The target is muconolactone delta-isomerase from Kribbella sp. VKM Ac-2566.

Target sequence: MKFLAVVSPRAGVGLAELAPLRRAEADYVWSHYVTGVVREFYHRTDKLGAVLILEIDDAQTGHRVLDGLPMLQAGLLTYELLSLAPFTLIADLFGDDAEAEA

Starting antibody Fv, numbered sequentially along each chain: VH: QVQLVQSGAEVKKPGASVKVSCKASGYGFPLMASNWVRQATGQGLEWMGGMSLLDLDLGYAQKFQGRVTMTTNTAISTAYMELSSLRSEDTAVYYCVRRPVFPGPVFGGKITWPWGQGTLVTVSS VL: QSVLTQPPSASGTPGQRVTISCSGSSSFKGRLYVSWYQQLPGTAPKLLIYSNNKRASGVPDRFSGSKSGTSASLAIGGLQSEDEADYYCAATDRSSSARAVFGGGTRLTVL

In silico complex, binder last:
């Protein structure tokens, strides 16, 4: 199953707190990429933060993976974990032309 | 076009602190590394420190370690440099510089790596 | 500490080609990106060259940069009186996007 993790620093946390842990954080994320648990990882371009795409069986596993992040272990981050399903409206492009009337 | 606008000139006494601001416009603030560089009259450019929100990187030149603090307020696209325990030798023009973390165009295809206009800090008794 | 060494001065006559060198110490990693800046008197520096050899927007093609190992050069062809300025090289390490080092600067005089 796919999950979206939106990861943000807690209030008052900046680079002075985060920078010393950046190598450990990268190592953790990479190790889970190699095992297939983390499929994609991104920086946000609008503010300080990151996005991870997880391939896991359930939300409990997602919380265990995220809670193991070094910056989360240090109490510096928070996250939102969202379960995802395929965008099934795309199937409307490949069926019969029977219209849904507005 | 990206512009960097710095706070105005300051006159300080030895032992005081100064905090210079640098407001950026027209781009995503985390995409650019922020650097602070100073220049005393008739002297070369001296790198003080820098930060990159994207790479989670923060560093100060050894000469300024313990006296300089660099911070940001991303909500208003502003970077700050604070220098404490000022001495007469800290009299200089202080510049903020923004450059892309990755190679290539960030500002609508133009590559300029903007500098602020400079902030004169005079330290005198 | 990493150091970039530039000649303190250079000179040329209008129409000549002038080259300004920038040398790194042996402690430099081979993965450095070099940039060049022009500073006219009383103004903030302006980017000329980034990523070793690429011109910034609006910079005439008579300015060119090159890098070999930890050594870099800025070349100015067709020298003009308006090119009289201070020129600085700077380098960033690929391992630290926040950090930079500047050369001591070269004062170019157009005779």

Every structure and every change in binding described here is a prediction, not a measurement.

## Candidate 1

Status of VH L53V+L54R: predicted affinity is diminished versus the starting design. Originally, VH L53 rests against target L15, while VH L54 lies against target H43 and hydrogen-bonds to it through the backbone. The variant cannot be placed reliably. Valine's shorter reach or arginine's charge near target R44 could be responsible, and the start remains the working design.

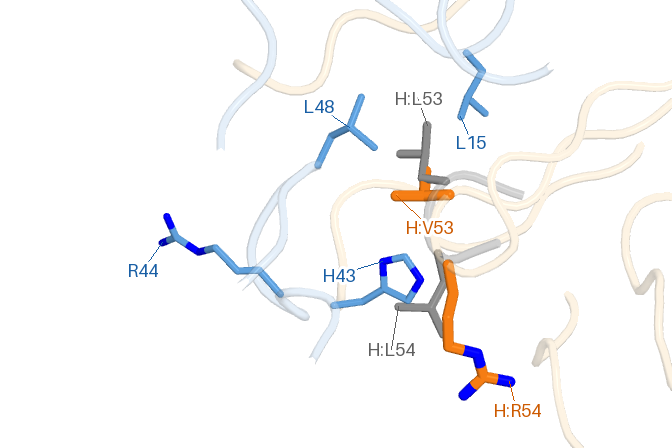
VH L53V+L54R near target L15, H43, R44 and L48, with old side chains gray, new ones orange and target residues blue. Dashes in these pictures mark polar contacts in a single prediction; the text counts only contacts that most of the models share.

## Candidate 2

The VH L54E+L58R variant is predicted to bind the target far worse. VH L58 normally covers target L15 and A16, a nonpolar patch on a helix. The new binding geometry is uncertain, but both swaps put charges where leucines fitted, and shielding a charge from water is usually costly.

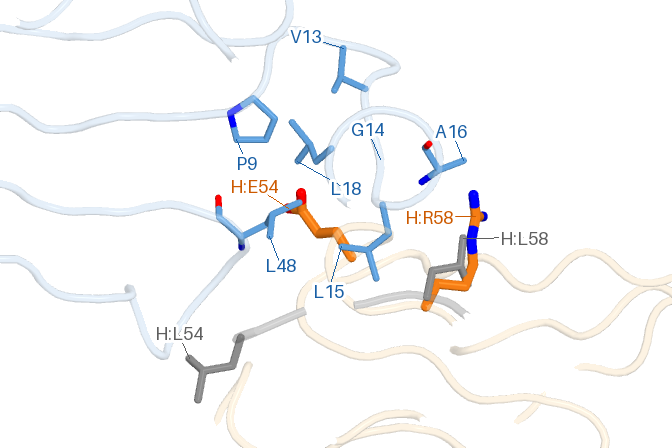
VH L54E+L58R laid onto the working design's pose, near target L15, A16, L18 and L48.

## Candidate 3

Predicted binding verdict, VH L54I + VL S96A: steady. VH I54 keeps both the backbone hydrogen bond and the side-chain contact with target H43, as suits a leucine isomer. VL S96 only grazed target R22, so losing that contact seems to matter little. Neither swap is kept.

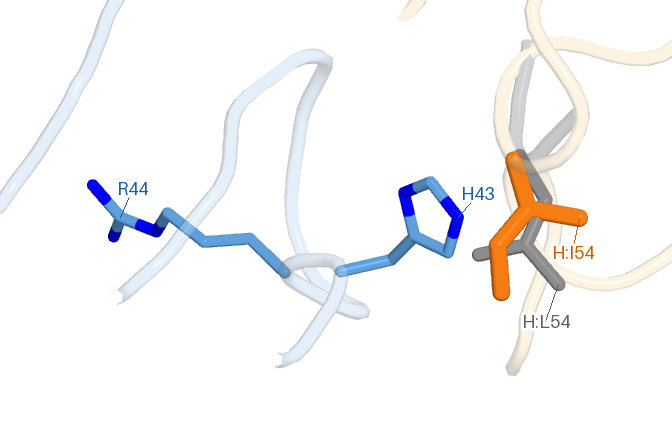
VH L54I beside target H43 and R44.

## Candidate 4

Status of VH M51R+L54F + VL S95A+S96W: predicted affinity falls far below the working design's. VH M51 had leaned on target L15, and VL S95 had a backbone hydrogen bond to target R22. No dependable model of the complex emerges. A charge beside target L15 or crowding by the new rings could explain the loss.

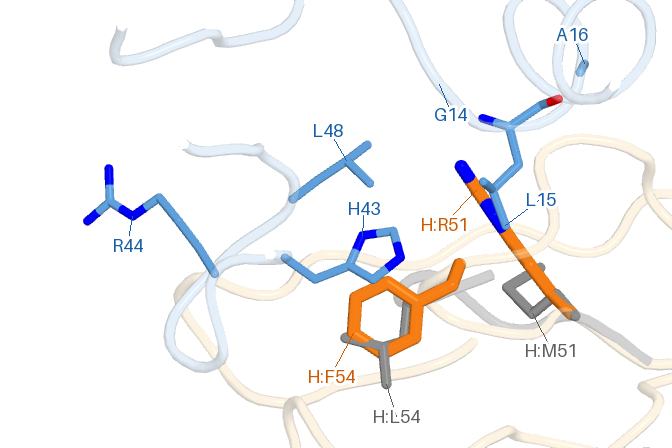
VH M51R+L54F laid onto the working design's pose, near target L15, A16, H43 and R44.

## Candidate 5

The VH L31Y+S52G+D57N+L58V variant is expected to bind far worse. VH D57 formed a salt bridge with target R22, which neutral asparagine cannot reproduce. The other swaps alter residues touching target T45, L15 and A16. With the variant's placement unresolved, the missing charge is only one suspect.

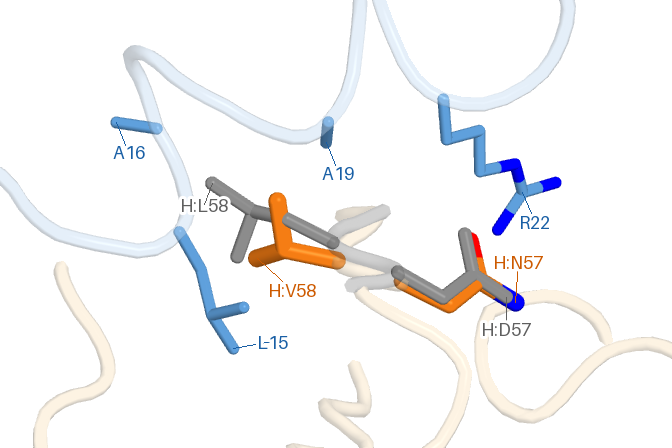
VH D57N+L58V near target L15, A16, A19 and R22.

## Candidate 6

Predicted binding verdict, VH P30F+D55N: improved. VH P30 touched loop residues T45 and D46 of the target, and the larger F30 extends to K47 and L48 as well. VH N55 preserves the backbone hydrogen bond to target R22. Broader coverage of the loop is a plausible cause, though the swaps are not separated. This becomes the working design.

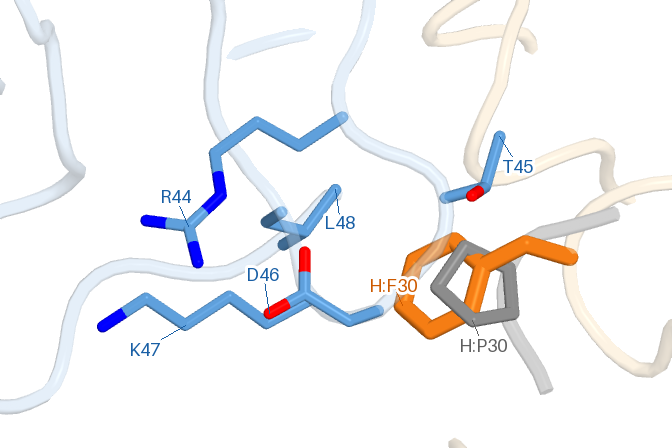
VH P30F against the target loop from R44 to L48.

## Candidate 7

Status of VH F30P+L53S+L54F + VL S95P: predicted affinity is greatly diminished. The swaps remove the ring covering the target loop, put a small polar residue where leucine met target L15, and add bulk by target H43. VL S95 was by now only brushing target R22. The model settles on no clear arrangement, so these explanations stay tentative.

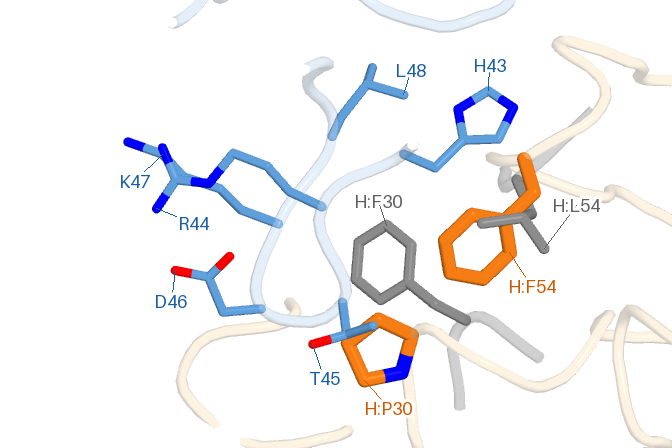
VH F30P+L54F near target H43 and the loop from R44 to L48.

## Candidate 8

The VH L31N+L54T+D57E+L58M variant is predicted to bind worse. Glutamate keeps the charge that paired VH D57 with target R22, but its extra length may misplace it. Leucines near target T45, H43 and L15 change too, and the predicted complex is too uncertain to show which matters.

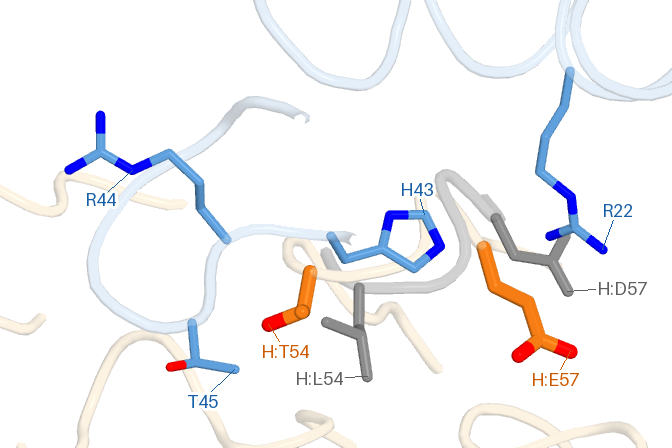
VH L54T+D57E near target R22, H43, R44 and T45.

## Candidate 9

Predicted binding verdict, VH G28N+R99I: improved. VH G28 had no lasting contact, whereas N28 hydrogen-bonds to the backbone of target T45, a natural partner for an amide. VH position 99 makes no stable contact before or after, though it could act indirectly through its own loop. Both swaps join the working design.

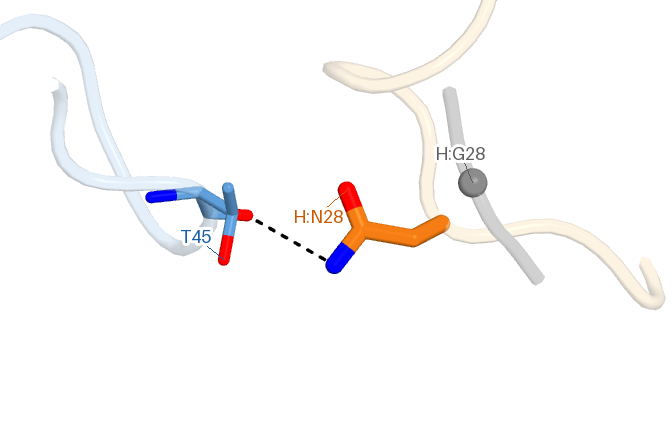
VH G28N beside target T45.

## Candidate 10

Status of VH L54F+L58P: predicted affinity drops sharply from the working design's. Both leucines lay against the target, at H43 and at L15 and A16, and the variant has no trustworthy placement. Phenylalanine may be too bulky, while proline restricts the backbone and could distort VH CDR-H2, the loop carrying both positions.

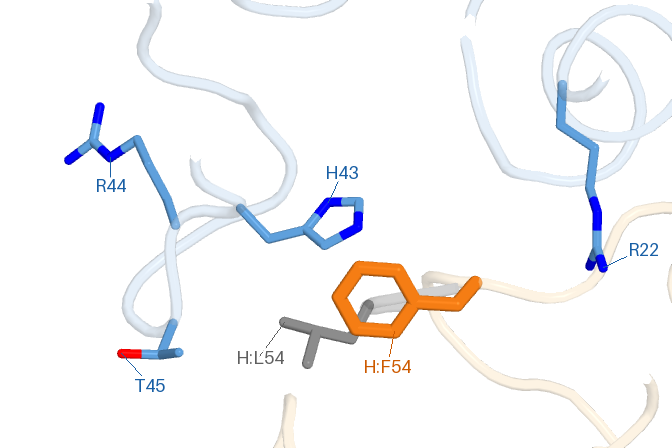
VH L54F laid onto the working design's pose, near target R22, H43, R44 and T45.

## Candidate 11

The VH L31D+S52T+L54M+N55L variant is computed to bind far worse. Yet VH M54 and L55 keep the backbone hydrogen bonds to target H43 and R22, and VH T52 still skims target L15. VH D31 loses only a faint contact with target T45. The contacts do not explain so large a drop.

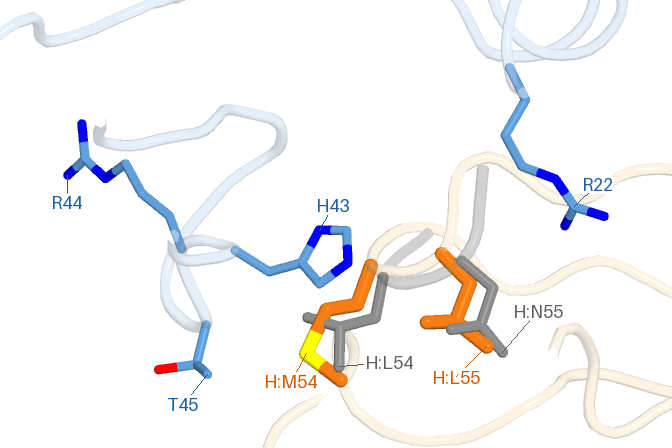
VH L54M+N55L near target R22, H43, R44 and T45.

## Candidate 12

Predicted binding verdict, VH M32Y+N55D: steady. Neither residue at VH position 32 engages the target consistently. At VH position 55, aspartate makes the same backbone hydrogen bond to target R22 as asparagine, suggesting that charge matters little here. The working design is unchanged.

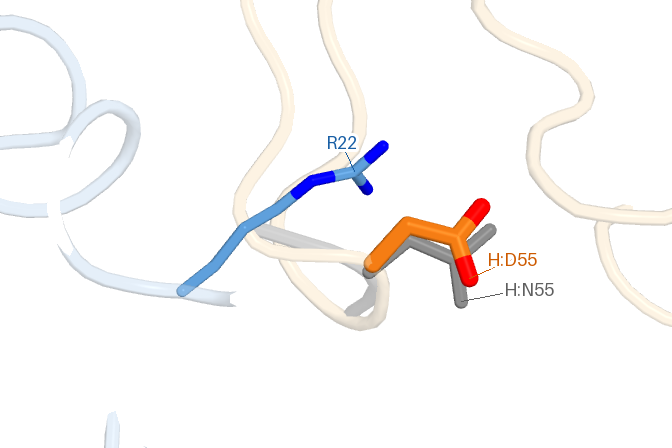
VH N55D beside target R22.

## Candidate 13

Status of VH L54H+D57A: predicted affinity is much lower than the working design's. VH H54 maintains leucine's contacts with target H43. VH A57, however, loses the salt bridge and only lightly touches target L15 and R22. The lost charge pair is the likeliest cause, although histidine may contribute.

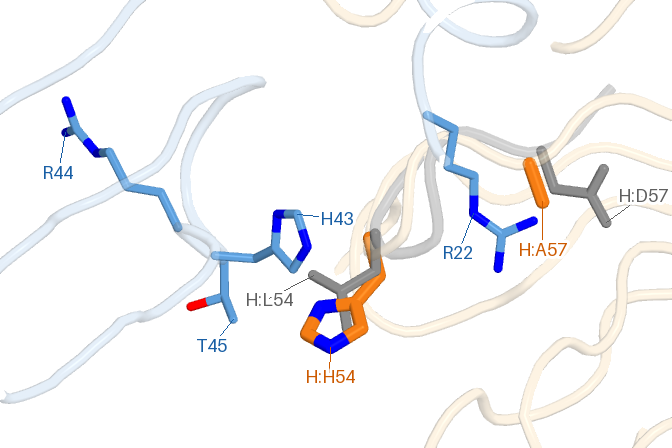
VH L54H+D57A near target R22, H43, R44 and T45.

## Candidate 14

The VH N28S+L54T variant is expected to bind worse. VH S28 still hydrogen-bonds to the backbone of target T45, and VH T54 retains the contacts with target H43. The contacts thus offer no clear explanation, though smaller, more polar threonine may bury less nonpolar surface than leucine.

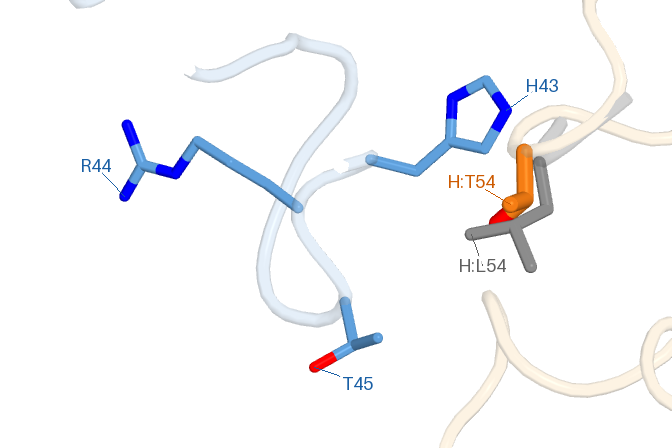
VH L54T near target H43, R44 and T45.

## Candidate 15

Predicted binding verdict, VH L54Q+D57Y: worsened. VH Q54 keeps the contacts with target H43. VH Y57 still lies against target R22 but cannot form a salt bridge. Touching the arginine may be no substitute for pairing with its charge, though the polar glutamine could also be a cost.

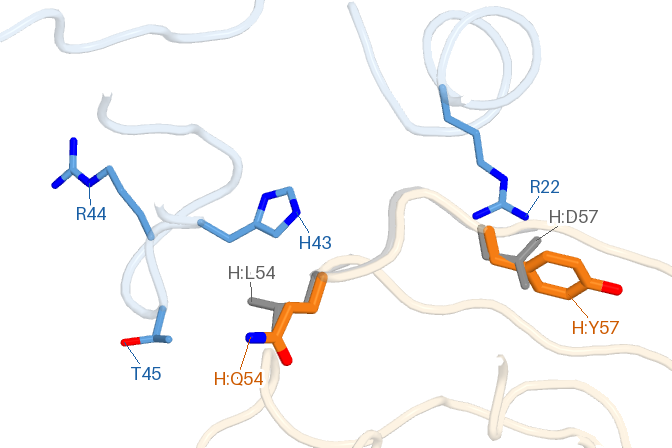
VH L54Q+D57Y near target R22, H43, R44 and T45.

## Candidate 16

Status of VH S34T+S52D+L56I+W113P: predicted affinity improves over the working design's. VH L56 touched target L15 and M71, and I56 adds L18, perhaps because its branching fits this hydrophobic helical surface better. VH D52, like the serine, just grazes target L15, and VH positions 34 and 113 still make no persistent contact. VH F30 loses touch with target L48. No single swap can be credited, and all four enter the working design.

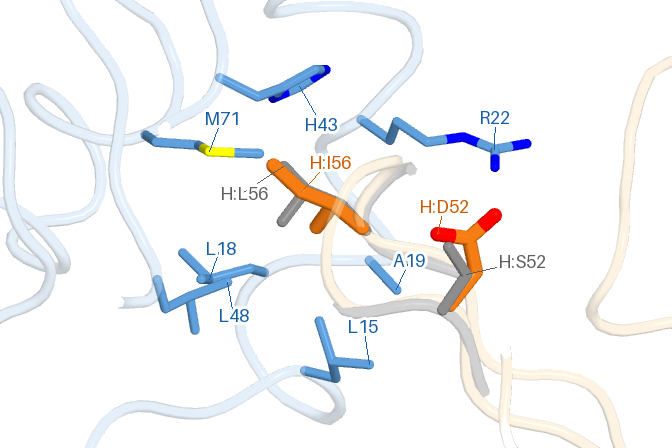
VH S52D+L56I near target L15, L18, R22 and M71.

## Candidate 17

The VH L53F+L58M variant is predicted to bind worse. VH F53 still meets target L15, and VH M58 reaches both L15 and A16, where the working design's leucine now touches only A16. Elsewhere, VH F30 regains target L48, while VH I56 trades target M71 for H43. That shift may be the cost, since extra contacts need not mean a better fit. The swaps are dropped.

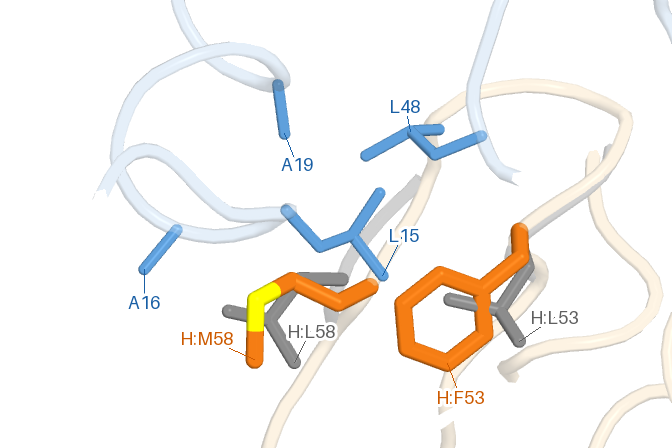
VH L53F+L58M near target L15, A16, A19 and L48.

## The final design

Candidate 16 is the best overall, carrying VH G28N+P30F+S34T+S52D+D55N+L56I+R99I+W113P with VL unchanged. It is predicted to bind far better than the start, and its interface is modelled with confidence.

Final sequence: VH: QVQLVQSGAEVKKPGASVKVSCKASGYNFFLMATNWVRQATGQGLEWMGGMDLLNIDLGYAQKFQGRVTMTTNTAISTAYMELSSLRSEDTAVYYCVRIPVFPGPVFGGKITPPWGQGTLVTVSS VL: QSVLTQPPSASGTPGQRVTISCSGSSSFKGRLYVSWYQQLPGTAPKLLIYSNNKRASGVPDRFSGSKSGTSASLAIGGLQSEDEADYYCAATDRSSSARAVFGGGTRLTVL

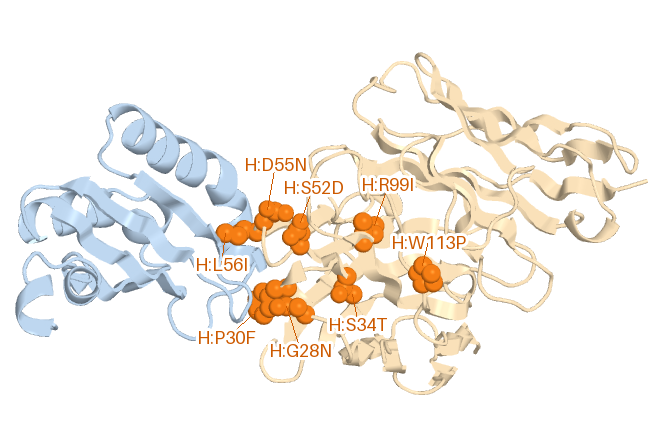
The whole final complex, with the target pale blue, the binder pale orange and side chains that differ from the start as orange spheres.

## What this target wants

The predictions favor a mostly hydrophobic VH CDR-H2. VH M51, L53 and I56 gather around target L15, with I56 also reaching L18 and M71, while VH L58 covers target A16. Against target H43, they favor leucine or isoleucine at VH position 54, together with its backbone hydrogen bond. Target R22 appears best served by aspartate at VH position 57, whereas VH position 55 accepts aspartate or asparagine.

Along the target loop from T45 to K47, the predictions favor an aromatic ring at VH position 30, a hydrogen-bonding asparagine at 28 and the original leucine at 31.

They disfavor losing the salt bridge, putting charged, polar or aromatic residues at VH position 54, and replacing the nonpolar side chains at VH positions 51, 53 and 58. Because every candidate combined swaps, these preferences are inferences rather than isolated effects.